The target is an ArsR family transcriptional regulator from the TACK group of archaea.

Target sequence: MSGDAVGETKVKILKALADPTRLQILEHLKDGERCVCELIPAVGKAQSTTSKHLDILYDAGIVDRRVEGRRTLYRVKNPKVFEVLKLIESIALEELMRVARALEEMKKLTEQATTS

Starting antibody Fv, numbered sequentially along each chain: VH: EVQLQESGPSLVKPSQTLSLTCSVTGDPVDIGFQSWIRKFPGNKLEYMGYIPSSGSGIYHPSLKSRISITRDTSKNQYYLQLNSVTTEDTATYYCARRRLKYWGQGTSVTVSS VL: DIVLTQSPATLSVTPGDSVSLSCRASQSVDAALHWYQQKSHESPRLLIKYADSLLSGIPSRFSGSGSGTDFTLSINSVETEDFGMYFCQQSIQTIYTFGGGTKLEIK

Here is the predicted structure of the unmutated complex.
């Protein structure tokens, strides 16, 4: 019936993570839940924009929310998301180091050609 | 479970650099925000700044030119460096984590000639 | 900077009295206001987060209320171990500020 449901959910999670503001929100949730009142100024966006980002994360199952009195508290639902982001960071760092190494080699070859 | 302990000198001369260490057990130092707070004579508390998971410190504007907060994940420690101290920097210094749920014992620092 | 003004500066009571401590913010902090207790020679201890949420292990005689700019910490039937300093702290900005404190002392 829904033989590709895991694939669809995987894409939804990846799309939800592919945004600088949503990554910033997750950084603020790393050590526990936060009130939406704290998240809005922390990310420096309008209230309506921040709420849309939180809805995207909630709909993808990355964060949960609960109402306590008149406040809404958000928390990360499954902390494995941070392990995924750490691996992505490692991949990004390796690529940046490869590019930096390639630039240093090009500089050496240019210096050798100009001094000979 | 989570424990924090400050260490460093108790006496520093004016114009020198104050360097303090926060040793953390029971929790990795690169999770969340790692903070430094100080309490002046007269019971005034000042949040000095923090280092987030990204590693770039965020500081109180009045201290921005002379403060540095750093960490060493291999030792599970984070650090305060305050340059060019004056007698106005005499205070008890605390490290704190997890949205100020966990605090160290505090270390008293006197700045005096 | 968000200034938190606590009143009174000192509150002298007899054990068994009920008390209220005030914290007023210079601008709205919504519900992002927290209360700490600090006894002599100890570190601050978080009592209440988000105006009214009591931390696990804190006696039920402590309660908090308020939103926006006006906040209250209440202690119903003060006990001898409750004497000390009380601070409020805002977290609406990432650089936090604290109130000047209220000293709760024995009459």
């Amino acid at each position: 019936m829904s033989g590709d449901a895991v694939g669809e959910t995987k894409v939804k999670i990846l799309k939800a993570l592919a945004d600088p503001t949503r990554l910033q929100i997750l950084e603020h949730l790393k050590d526990g839940e936060r009130c939406v009142c704290e998240l809005i100024p922390a990310v420096g966006k309008a209230q309506s924009t921040t709420s849309k980002h939180l809805d995207i994360l909630y709909d993808a199952g990355i964060v949960d929310r609960r109402v306590e009195g008149r406040r809404t508290l958000y928390r990360v639902k499954n902390p494995k998301v941070f392990e995924v982001l750490k691996l992505i960071e490692s991949i990004a760092l390796e690529e940046l180091m490869r590019v930096a190494r390639a630039l240093e080699e090009m500089k050496k070859l240019t210096e050798q050609a100009t001094t000979s | 479970e989570v424990q924090l302990q400050e260490s460093g000198p108790s006496l520093v001369k004016p114009s020198q650099t104050l360097s303090l260490t926060c040793s953390v057990t029971g929790d990795p130092v690169d999770i969340g925000f790692q903070s430094w707070i100080r309490k002046f004579p007269g019971n005034k508390l000042e949040y000095m700044g923090y280092i987030p998971s990204s590693g770039s410190g965020i500081y109180h504007p009045s201290l921005k030119s002379r403060i540095s907060i750093t960490r060493d994940t291999s030792k599970n420690q984070y650090y305060l460096q305050l340059n060019s101290v004056t007698t106005e920097d005499t205070a008890t210094y605390y490290c704190a984590r997890r949205r100020l749920k966990y605090w160290g014992q505090g270390t008293s620092v006197t700045v005096s000639s | 900077d968000i200034v938190l003004t606590q009143s009174p500066a000192t509150l002298s009571v007899t054990p068994g009295d009920s008390v209220s401590l005030s914290c007023r913010a210079s601008q709205s902090v919504d519900a992002a206001l927290h209360w700490y207790q600090q006894k002599s020679h100890e570190s601050p201890r978080l009592l209440i987060k988000y105006a009214d949420s009591l931390l696990s292990g804190i006696p039920s005689r402590f309660s908090g209320s308020g939103s926006g700019t006006d906040f209250t910490l209440s202690i119903n039937s003060v006990e001898t171990e409750d004497f000390g300093m009380y601070f409020c702290q805002q977290s609406i900005q990432t650089i936090y500020t604290f109130g000047g404190g209220t000293k709760l002392e024995i009459k």

All structures and binding changes here come from a model's predictions for each variant, not from measurements.

What happens with heavy-chain I31→Q + F33→K, both in CDR-H1?

Result: Predicted affinity falls. Position 31 only grazes the target's K30 either way. Heavy-chain F33, however, rests against target H28, and lysine gives that up while bringing a positive charge near target R34. Lost packing and repulsion probably outweigh a new hydrogen bond from heavy-chain S53 to target E27. The starting design remains the incumbent.

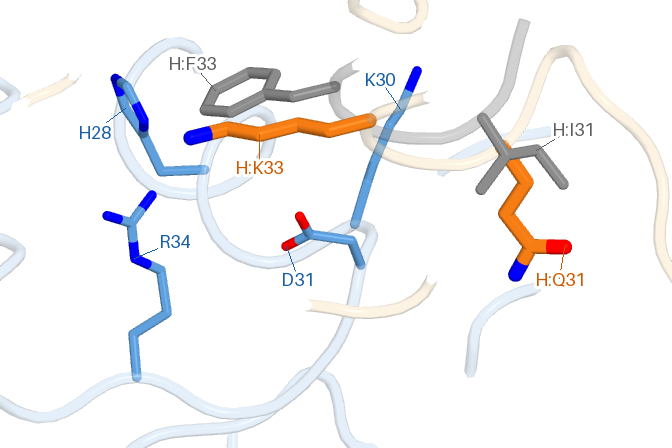
Heavy-chain I31→Q + F33→K near target H28, K30, D31 and R34, with old side chains gray, new ones orange and target residues blue. These views use one predicted model apiece and draw its polar contacts as dashes; the text counts only contacts that most of the models share.

How does CDR-H3 respond to heavy-chain R98→P + R99→G?

Result: The modelled interaction gets much weaker, and the pair is dropped. Heavy-chain R98 has little contact to lose, but R99 lies against target D31 and R34 and forms a salt bridge with E38. Glycine removes that side chain, and proline may distort the loop. With no reliable complex predicted, the cause stays uncertain.

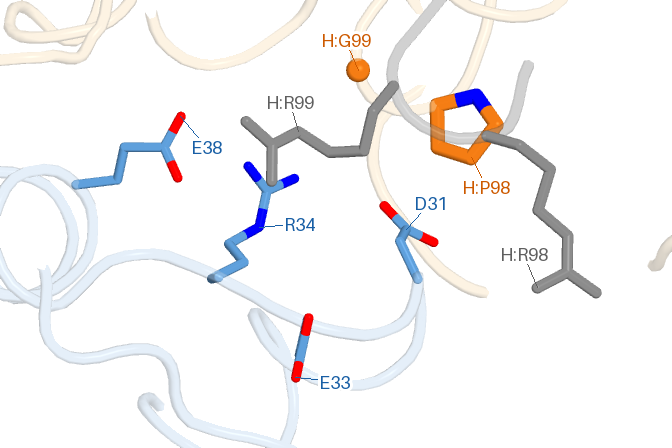
Heavy-chain R98→P + R99→G, shown with target D31, E33, R34 and E38.

What about heavy-chain S53→A in CDR-H2 + light-chain Y50→L in CDR-L2?

Result: Predicted affinity is lower, so the incumbent stays. Light-chain Y50 packs against target C35, E38, R71 and L73 and hydrogen-bonds to E38 and the C35 backbone. Leucine, lacking the ring and hydroxyl, keeps only the C35 packing. That looks like the main cost, though heavy-chain position 53 also changes, trading contact with target K30 for a backbone hydrogen bond to E27.

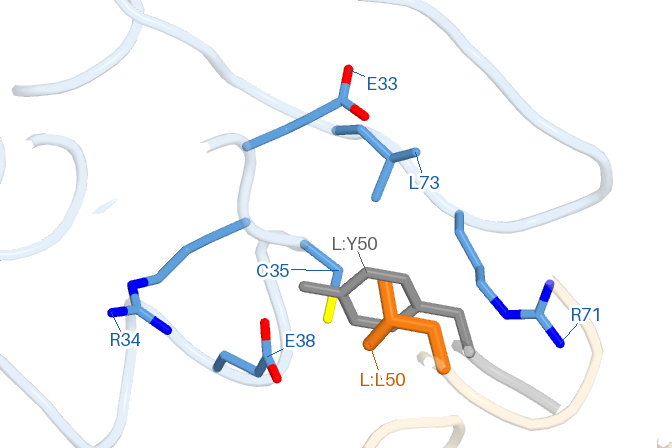
Light-chain Y50→L among target C35, E38, R71 and L73.

Where does light-chain Y50→H + S91→G, spanning CDR-L2 and CDR-L3, take the design?

Result: To a large predicted loss, and neither replacement is kept. In the incumbent, both residues hydrogen-bond to target E38. Histidine is shorter than tyrosine and glycine has no hydroxyl, so this carboxylate may lose both partners, although the model finds no dependable pose to confirm it.

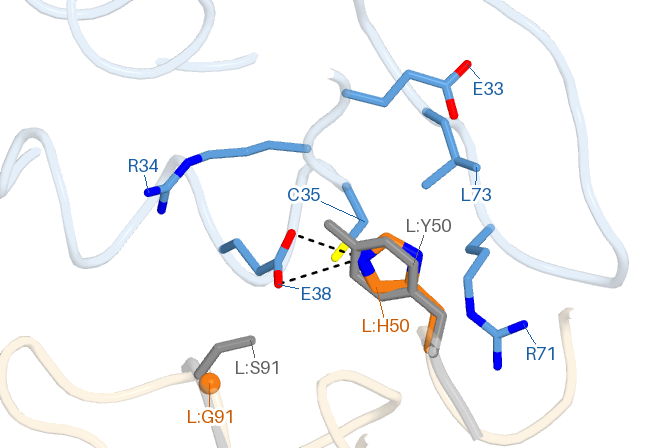
Light-chain Y50→H + S91→G, shown with target C35, E38, R71 and L73.

What does heavy-chain F33→R + light-chain Y50→I do?

Result: This design is expected to reduce affinity sharply and is set aside. Its placement on the target is too uncertain to read contacts from. It does echo earlier designs, putting a positive charge at heavy-chain 33, probably near target R34, and an aliphatic side chain in place of the light-chain tyrosine.

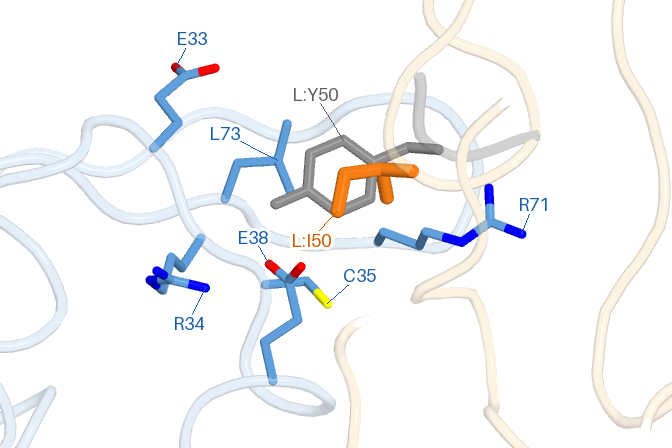
Light-chain Y50→I, shown with target C35, E38, R71 and L73.

How does heavy-chain F33→W + light-chain A31→D, one in each CDR1, compare?

Result: Predicted affinity rises, making this the incumbent. Tryptophan keeps the contact with target H28, and its larger ring also reaches D31 and R34. Light-chain A31 hardly meets the target, whereas aspartate forms salt bridges with R70 and R71. Light-chain S67 gains a hydrogen bond to R70 as light-chain S53 loses its bond to R71. Both replacements look useful, but their shares cannot be separated.

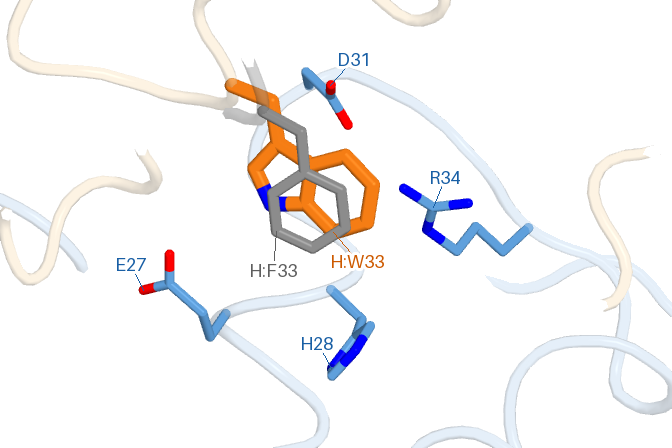
Heavy-chain F33→W beside target E27, H28, D31 and R34.

What follows from heavy-chain S53→R + light-chain S91→T?

Result: The modelled interaction gets weaker, and both serines stay. Threonine preserves the hydrogen bond to target E38. Arginine reaches target F82 and forms a salt bridge with E89, but it replaces serine's hydrogen bond to K30 with a clash of like charges. That trade may be unfavorable, or threonine's extra methyl may fit poorly.

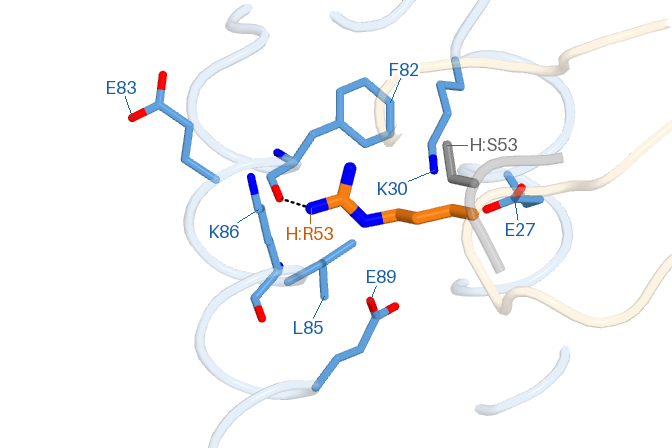
Heavy-chain S53→R with target E27, K30, F82 and E89.

What is the effect of heavy-chain G32→R in CDR-H1 + light-chain D30→Q in CDR-L1?

Result: A predicted gain, and this design becomes the incumbent. Where glycine only skims the target, arginine hydrogen-bonds to the K30 backbone. Nearby, heavy-chain W33 now packs against and hydrogen-bonds to target E27, and the backbone of heavy-chain R99 bonds to target D31. Light-chain position 30 touches target C37 as before, so the contacts point toward the heavy-chain replacement.

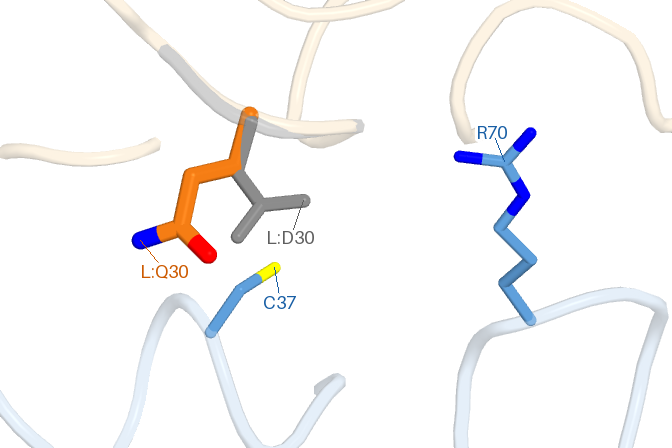
Light-chain D30→Q near target C37 and R70.

What does heavy-chain R99→Q do on its own?

Result: It is expected to enhance affinity and joins the incumbent. Arginine has a salt bridge to target E38 but sits close to the positively charged R34. Glutamine surrenders the bridge, keeps the packing against target D31 and R34, and extends the hydrogen bonding from the E33 backbone to those of D31 and G32. A neutral amide seems to suit this loop, engaging its main chain without repelling R34. Light-chain D52 also gains a salt bridge to target R70.

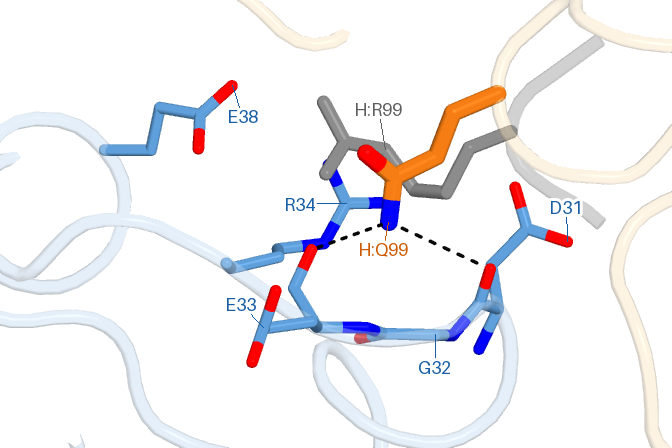
Heavy-chain R99→Q beside target D31, G32, E33, R34 and E38.

What happens when light-chain Q30→D restores the starting residue?

Result: Predicted affinity is essentially unchanged, and glutamine stays. Either side chain rests on target C37. Light-chain D52 and G66 lose their links to target R70 at no evident cost. This suggests that heavy-chain G32→R supplied the earlier joint gain.

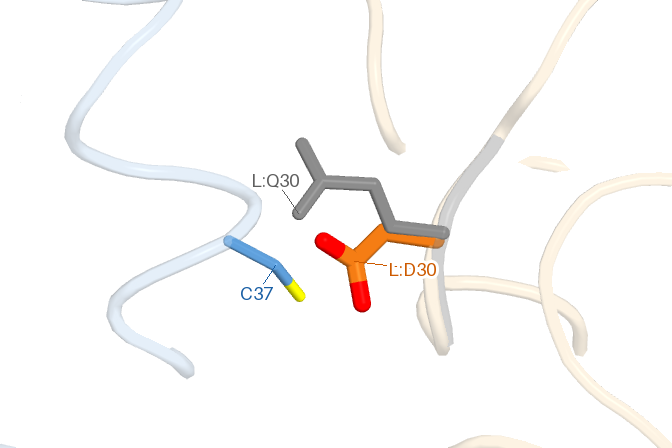
Light-chain Q30→D next to target C37.

How does heavy-chain S53→T + light-chain S91→F fare?

Result: Predicted affinity falls steeply, leaving the incumbent in place. Heavy-chain S53 hydrogen-bonds to target E27 and K30, and light-chain S91 to E38. Threonine retains a hydroxyl, while phenylalanine substitutes a bulky nonpolar ring and so seems the likelier disruption. No trustworthy pose emerges to settle it.

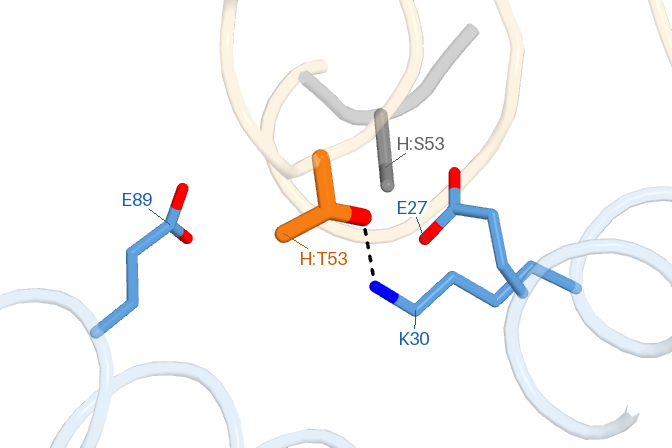
Heavy-chain S53→T, shown with target E27, K30 and E89.

What about light-chain I92→F in CDR-L3?

Result: The modelled interaction holds about level, and isoleucine is retained. It lies across target C37 and P41, while phenylalanine keeps only P41. Light-chain A32 loses contact with target E38, and light-chain S67 gains a hydrogen bond to R70. Either hydrophobic shape appears acceptable here.

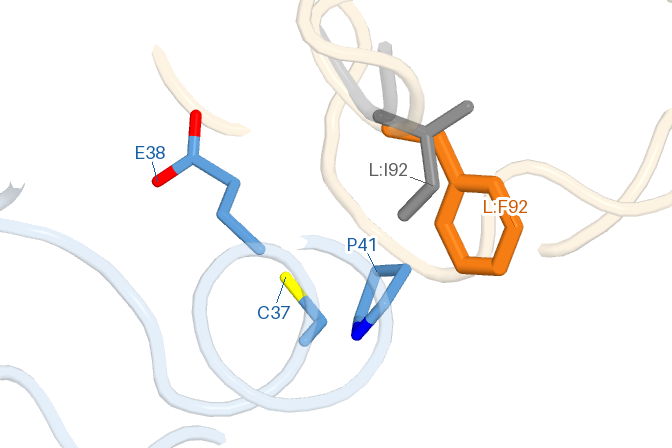
Light-chain I92→F near target C37, E38 and P41.

What comes of heavy-chain I31→R + light-chain T94→L in CDR-L3?

Result: A predicted loss, so neither carries forward. In the incumbent, heavy-chain I31 packs against target F82. Arginine leaves that hydrophobic contact and only brushes K30, while heavy-chain W33 and S53 lose their hydrogen bonds to target E27. Leucine finds target A42 where threonine scarcely touched H28, but apparently does not compensate.

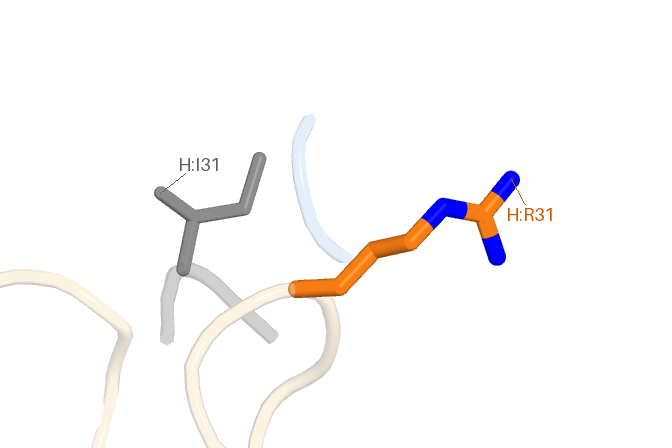
Heavy-chain I31→R, with the old binder laid onto the new pose and no target residue near enough to draw.

How does the interface take heavy-chain R32→K + S53→A?

Result: Predicted affinity is lower, and the incumbent stands. By now heavy-chain R32 touches the target only lightly, as does lysine. Alanine still meets target K30 but loses serine's hydrogen bonds to it and to E27. Heavy-chain W33 and Q99 also shed bonds around target E27 and D31, despite a new salt bridge from heavy-chain R97 to D31. The missing hydroxyl is a plausible cause, though the lysine may contribute.

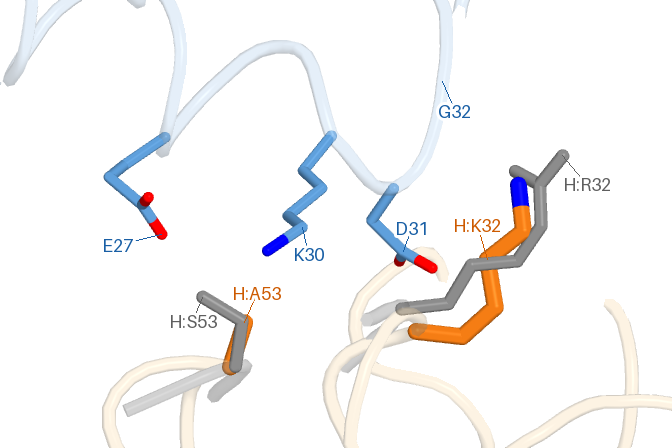
Heavy-chain R32→K + S53→A near target E27, K30, D31 and G32.

What does light-chain S53→G in CDR-L2 change?

Result: The modelled interaction gets weaker, so serine stays. Its hydroxyl hydrogen-bonds to E68 on a target strand, whereas glycine makes no lasting contact. Losing that bond probably explains the result, perhaps along with added loop flexibility.

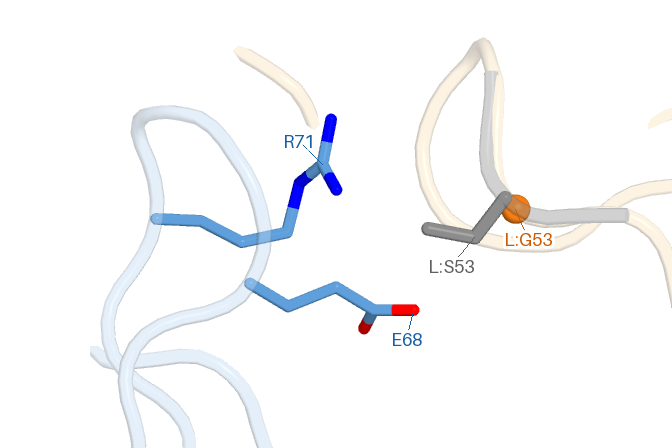
Light-chain S53→G near target E68 and R71.

The best design overall carries heavy-chain G32→R + F33→W + R99→Q and light-chain D30→Q + A31→D. Its predicted affinity is much higher than the starting design's, and its interface is modelled with confidence.

Final sequence: VH: EVQLQESGPSLVKPSQTLSLTCSVTGDPVDIRWQSWIRKFPGNKLEYMGYIPSSGSGIYHPSLKSRISITRDTSKNQYYLQLNSVTTEDTATYYCARRQLKYWGQGTSVTVSS VL: DIVLTQSPATLSVTPGDSVSLSCRASQSVQDALHWYQQKSHESPRLLIKYADSLLSGIPSRFSGSGSGTDFTLSINSVETEDFGMYFCQQSIQTIYTFGGGTKLEIK

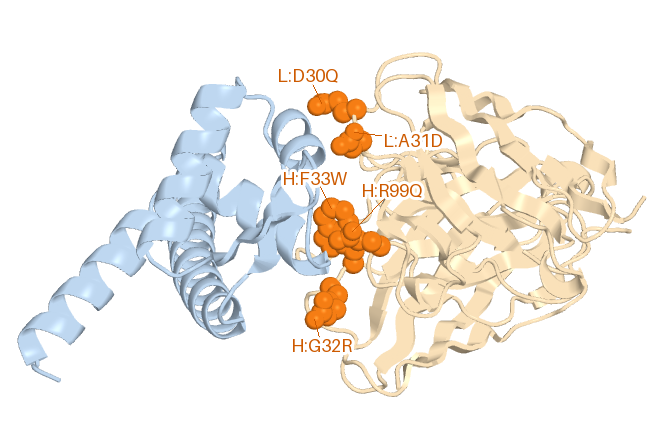
The final complex, with the target pale blue, the binder pale orange and side chains that differ from the start as orange spheres.

For the heavy chain, the predictions favor a large aromatic at position 33, against target E27, H28 and D31, and a neutral amide at 99 that bonds to the target's D31–E33 backbone. They also favor a small hydroxyl at 53 for target E27 and K30, a hydrophobic residue at 31 for F82, and probably arginine at 32.

For the light chain, they favor tyrosine at 50, spanning target C35, E38, R71 and L73, with serines at 91 for E38 and 53 for E68. Acidic residues at 31 and 52 complement target R70 and R71. Light-chain 30 accepts aspartate or glutamine, and 92 accepts isoleucine or phenylalanine.

The predictions argue against positive charges near target R34 or K30, removing the interface hydroxyls, and adding bulk at light-chain 91. Many of these preferences come from paired replacements, so the cleanest evidence is for glutamine at heavy-chain 99 and serine at light-chain 53.